Substitutions in a minibinder against the ribosomal silencing factor RsfS

Target, RsfS from Myxococcota: MSTASDEAREVAVLIAVAAIEKKASGLEVIDVAGRVDYADFLVLMSGRSDRHVAALSAAIEEALRKRNKRALAVEGLPHANWVLMDFGDVVVHVFQDDARAAYDIDGLWMDARRVPVPLSEPRA

Starting binder: MSEEEIKEIIRRRIKKRVEEKGLKIYNERALYIEISMLAKVVYNSGHSSDEERERDIERFVDILEELVEQENERR

The predicted pose of the binder on its target:
Amino acid sequence: MSTASDEAREVAVLIAVAAIEKKASGLEVIDVAGRVDYADFLVLMSGRSDRHVAALSAAIEEALRKRNKRALAVEGLPHANWVLMDFGDVVVHVFQDDARAAYDIDGLWMDARRVPVPLSEPRA
Amino acid sequence: MSEEEIKEIIRRRIKKRVEEKGLKIYNERALYIEISMLAKVVYNSGHSSDEERERDIERFVDILEELVEQENERR
């Protein structure tokens, strides 16, 4: 049984929704409870450029601020291609597309469960 | 080499650089999360030689040092 908290799941979903609204690509919510010792969920996403990565990060911060949730840390790796946002039990990684490929990020958690993102679907 | 061994190598090297430069770590948790992620990247890379793995480890330690330096400049 996953030990991930319901509150953390709600935060991860809020982050995912904000990311979708800002056109993130490669969005995944990953249940990492029991796989890492620092979080219950990772939220991965990609932006097309350093400006898009910054816009995604800002949108996520604003969406959570409206819910009285502030990041414990927001760290940009040098060269502006990878941002970490620490929301406690939820950790966000925002990559520029080429950094994600260069580090084979998609391969890191192939065994981990994905949380479905609840989306309002446009009808076909 | 295990992911935990790589993580400990990265952790020791960044801590040594921080100490040598007289830098302060303002966010231990964020640094730990970054170290953990980068160790996993190194572990999963499937390097063909110890030299390639060592090169990636040093590159990541350089990145972490820059991150800590940026935090010190911000403070």

Every structure and every effect on binding described here is computed rather than measured.

The first variant is Y32H, in helix 2 of the binder, where the tyrosine hydrogen-bonds to target D37 and lies against D37 and Y38. Predicted affinity is about the same. Histidine keeps these contacts, suggesting that either polar ring can serve beside this target loop. The starting binder remains the parent.

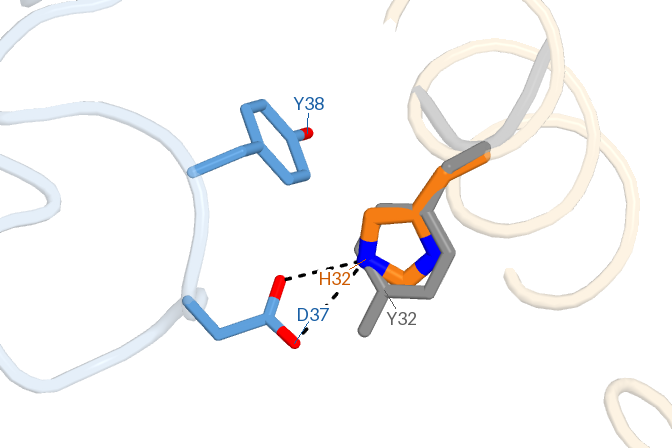
Y32H beside target D37 and Y38, with the old side chain in gray, the new one in orange and target residues in blue. Throughout, dashed lines are the polar contacts of just the one model drawn; the discussion ignores those that don't recur across predictions.

I63F replaces a helix 3 isoleucine that rests on target L77. The modelled interface neither improves nor deteriorates. The phenylalanine only grazes target W82, so its larger hydrophobic surface probably goes unused. I63 stays.

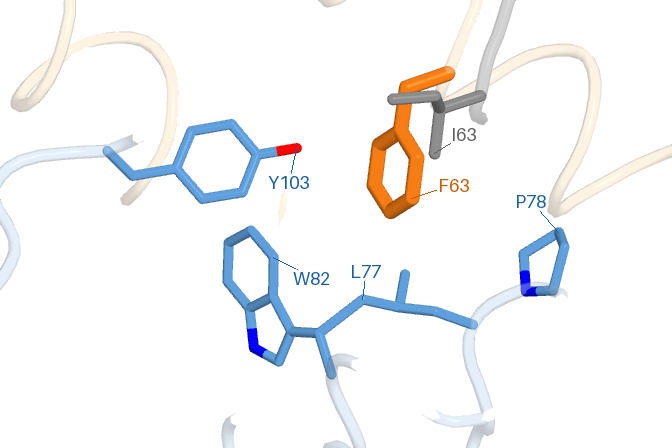
I63F with target L77, P78, W82 and Y103.

N44Q lengthens by one methylene a helix 2 amide that sits against target L108. The result is a large predicted gain. The glutamine itself only brushes target G107 and L108, but contacts shift elsewhere: binder E34 and I63 now meet target W82, binder M37 reaches target F95, and binder E66 leaves target P78. The longer amide may let the binder settle differently, although its own light contacts do not explain so large an effect. This variant becomes the parent.

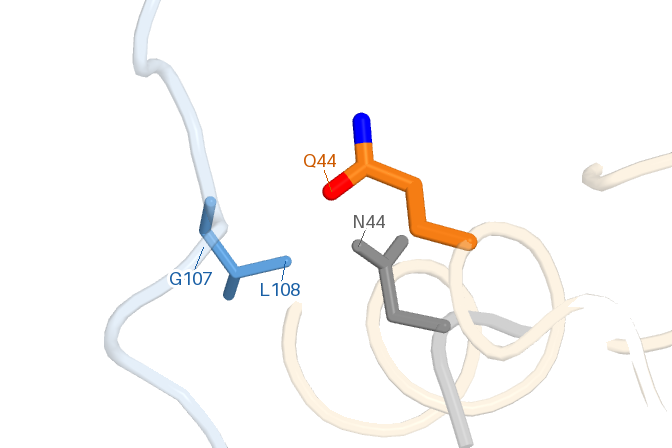
N44Q with target G107 and L108.

I33M alters a helix 2 residue nestled among target Y38, L84 and V91. Binding is predicted to change little. Methionine keeps those neighbors and adds target D86, while binder M37 loses target F95. This largely hydrophobic patch seems to accept a branched or a flexible aliphatic chain, and the parent keeps I33.

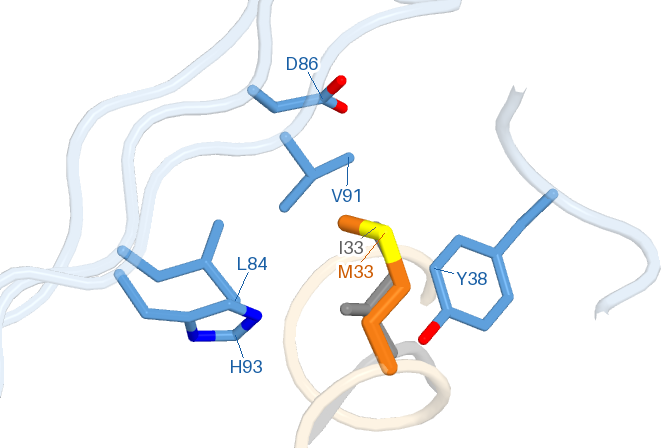
I33M among target Y38, L84, D86, V91 and H93.

Q44F puts an aromatic ring in place of the glutamine that lightly touches target G107 and L108. It is predicted to impair binding severely. The binder can no longer be placed reliably on the target, so there are no new contacts to interpret. A bulky, rigid ring unable to donate a hydrogen bond may suit this target loop less well than either amide. Q44 is retained.

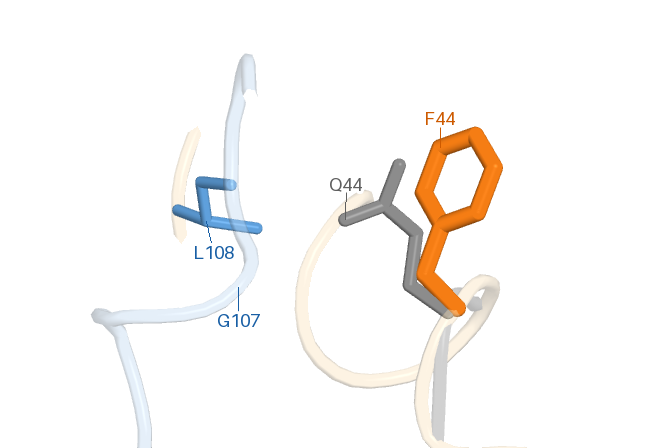
Q44F laid onto the parent's pose, with target G107 and L108.

E73T, near the end of helix 3, removes a glutamate that just reaches target H79. There is no clear predicted gain or loss. Threonine makes no consistent contact with the target, which suggests that the original contact contributes little. The parent stands.

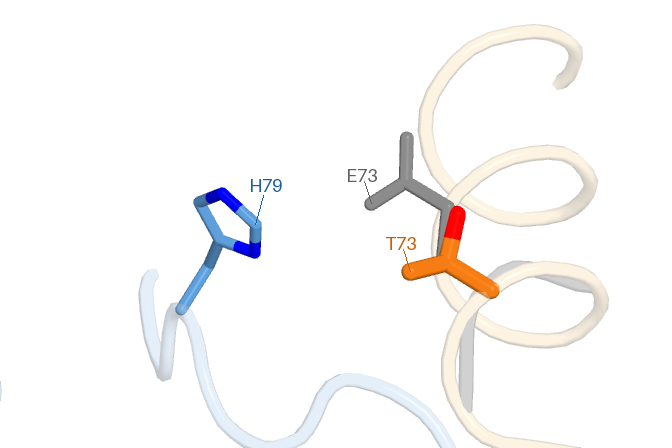
E73T near target H79.

R29H exchanges a helix 2 arginine that forms a salt bridge with target D86 and hydrogen-bonds to the backbone of target Y38 and G88. Predicted affinity stays roughly level. The shorter, mostly neutral histidine only skims Y38 and D86, and binder Y32 loses its packing against Y38. The contacts do not explain why these losses cost so little, though polar interactions often barely repay the removal of water. R29 stays.

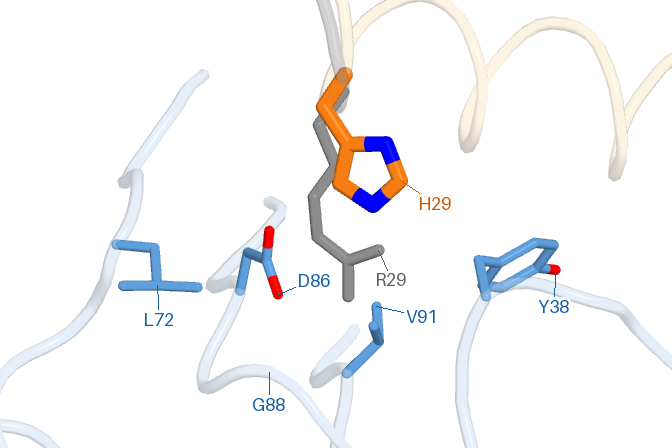
R29H with target Y38, L72, D86, G88 and V91.

E34R reverses the charge of a helix 2 residue that lies against target W82 and L84, close to the similarly negative E75. The modelled interface improves. Arginine preserves the packing and adds hydrogen bonds to the backbone of target E75 and W82, although binder M37 loses target F95 and binder I63 loses W82. Relief of charge repulsion and the new hydrogen bonds probably both help. N44Q+E34R is now the parent.

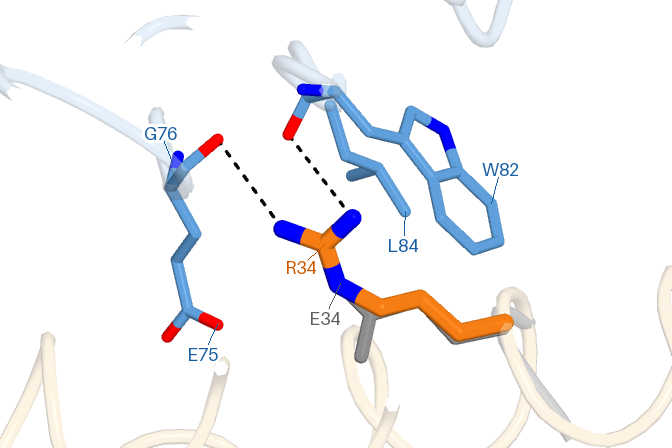
E34R with target E75, G76, W82 and L84.

A30I enlarges a helix 2 alanine that touches target E75. Predicted binding is essentially unchanged. Isoleucine spreads across target A73, V74, E75 and L84, but the wider contact brings no evident benefit, perhaps because it covers polar strand atoms as well as hydrophobic ones. The substitution is not carried forward.

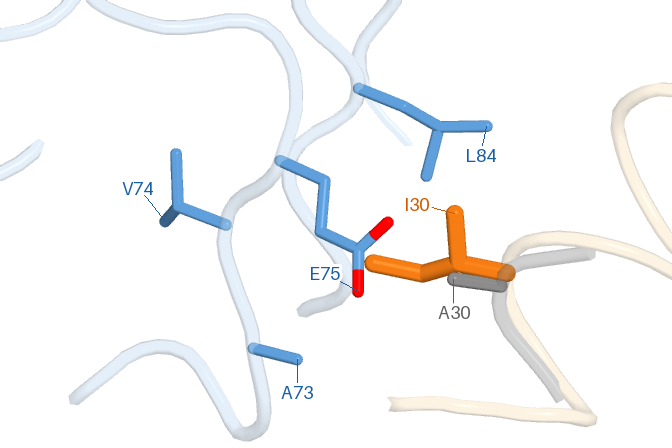
A30I with target A73, V74, E75 and L84.

N27I falls in the binder loop before helix 2, where asparagine makes glancing contact with target L72, A73 and E75. The variant is about even with the parent in predicted affinity. Isoleucine settles against A73, probably too small a hydrophobic contact to matter. N27 remains.

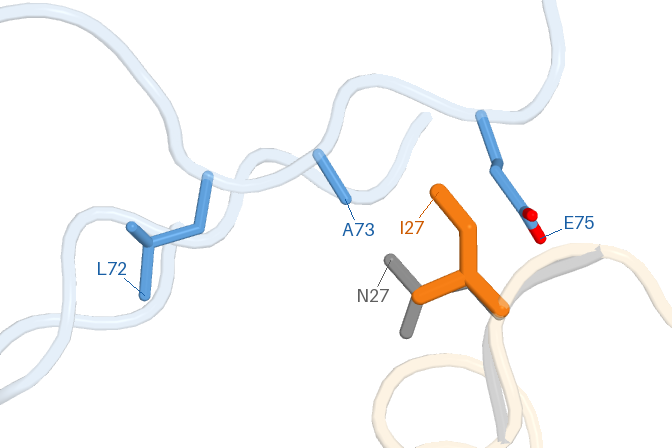
N27I beside target L72, A73 and E75.

Q70E turns a helix 3 amide resting on target H79 into an acid of similar shape. The modelled interface is much as before. Glutamate holds the same contact without a salt bridge, so shape may count for more than charge here. The parent keeps Q70.

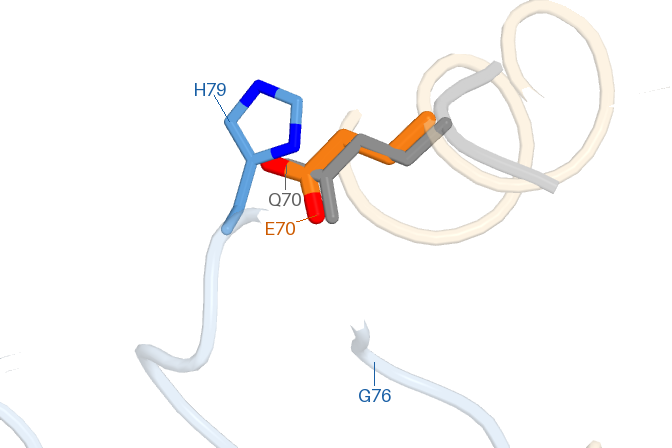
Q70E with target G76 and H79.

R59K changes the helix 3 arginine that hydrogen-bonds to the backbone of target A102. No appreciable effect on binding is predicted. Lysine makes the same bond, suggesting that either long, basic donor can do the job. R59 is kept.

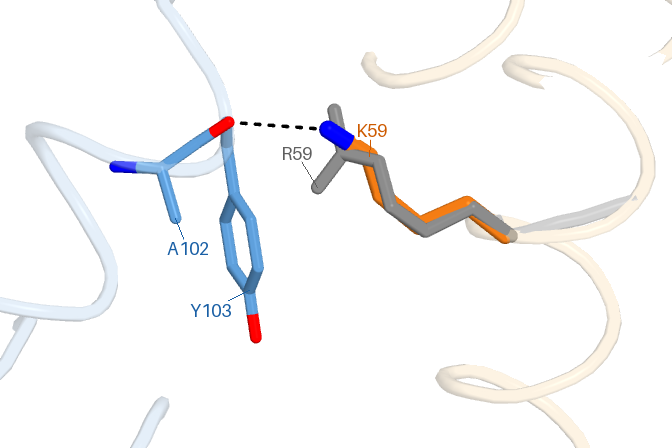
R59K with target A102 and Y103.

F60Y adds a hydroxyl to a helix 3 ring in faint contact with target Y103. Predicted affinity hardly moves. Tyrosine gains a hydrogen bond to the Y103 backbone, which may simply replace bonds that both groups would otherwise make with water. The parent is unchanged.

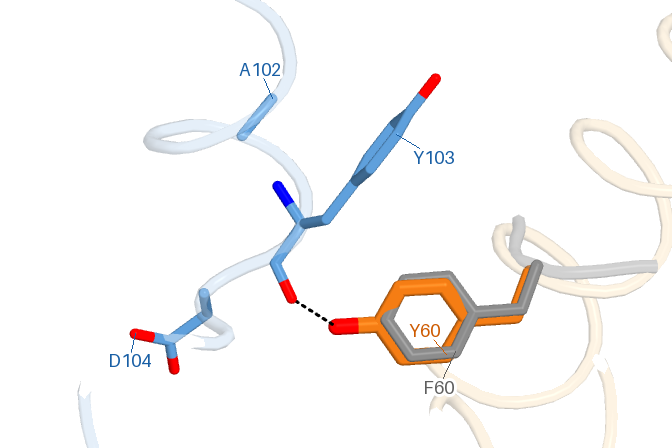
F60Y with target A102, Y103 and D104.

S36V replaces a helix 2 serine that brushes target Y38. The substitution is predicted to be neutral for binding. Valine sits more closely against Y38, but the added nonpolar contact is apparently too modest to count. S36 stays.

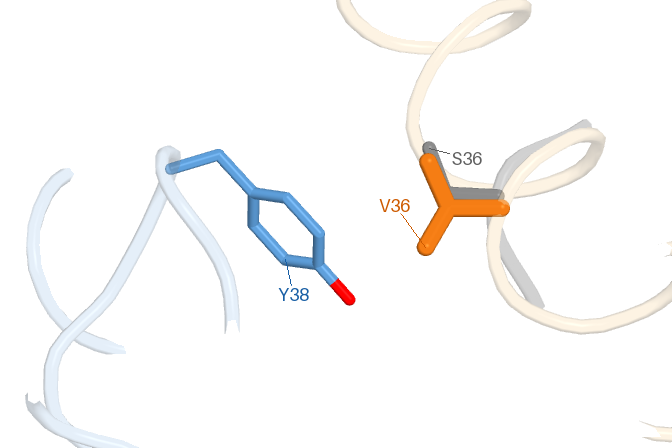
S36V beside target Y38.

L38V shortens a binder leucine in helix 2 that leans on target W82. The modelled interface holds steady. Valine still reaches the tryptophan, and binder F60 now rests against target Y103, so a smaller aliphatic side chain seems to be accommodated. The parent retains L38.

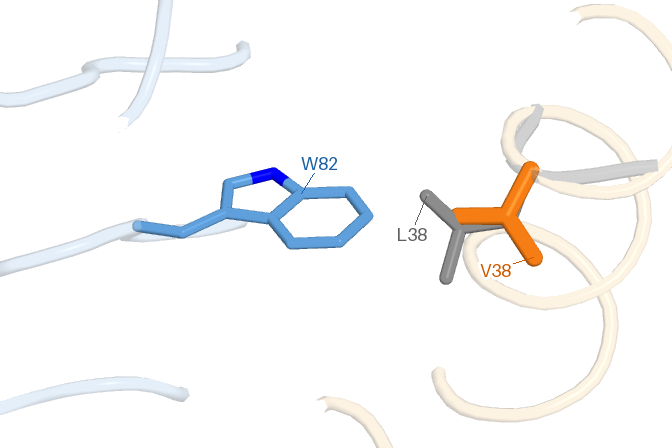
L38V beside target W82.

E73Y places a large ring where the helix 3 glutamate grazes target H79. Predicted affinity is comparable to the parent's. Like threonine, tyrosine finds no lasting target contact, consistent with a position at the fringe of the interface. E73 stays.

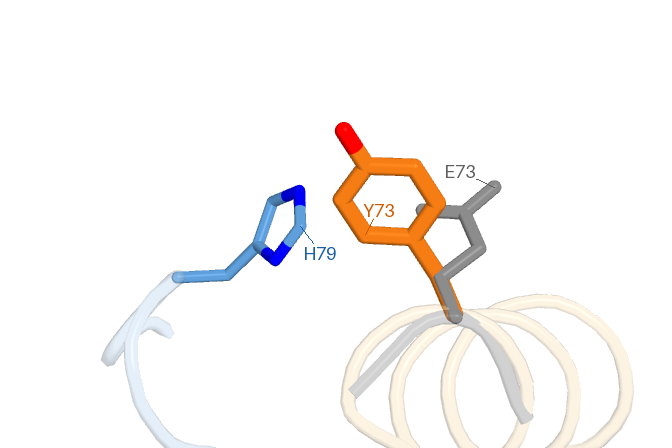
E73Y near target H79.

The best design overall is E34R+N44Q, with a confidently modelled interface and a large predicted gain over the starting binder.

Final binder: MSEEEIKEIIRRRIKKRVEEKGLKIYNERALYIRISMLAKVVYQSGHSSDEERERDIERFVDILEELVEQENERR

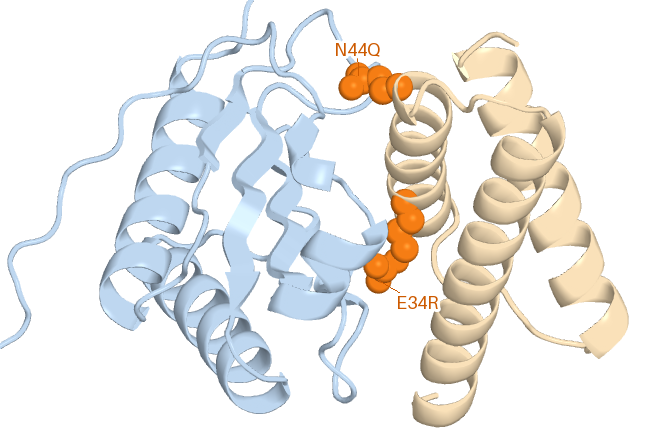
The final complex, with the target in pale blue, the binder in pale orange and the E34R and N44Q side chains as orange spheres.

The predictions favor a binder that lays a largely hydrophobic helix across the RsfS strands and neighboring loops. In the final model, binder I33 covers target Y38, L84 and V91, binder M37, L38 and L67 gather around target W82, and binder K40 and V41 meet the region around target L108. Aliphatic alternatives are tolerated at binder positions 33 and 38. The roles of positions 37, 40, 41 and 67 are inferred from contacts alone.

The clearest predicted preferences are for polar side chains long enough to reach the target backbone. At binder position 44, glutamine is strongly favored over asparagine, and in the final model it hydrogen-bonds to the backbone of target G107. At position 34, arginine is favored, lying against target W82 and L84 while bonding to the backbone of E75 and W82. The other polar contacts appear more forgiving, with histidine accepted at binder positions 29 and 32 and lysine at 59.

The predictions argue against phenylalanine at binder position 44 and against glutamate at position 34, next to target E75. They give little reason to add hydrophobic bulk at positions 27, 30, 36 or 63, or to alter 60, 70 or 73, since an extra contact does not by itself raise predicted affinity.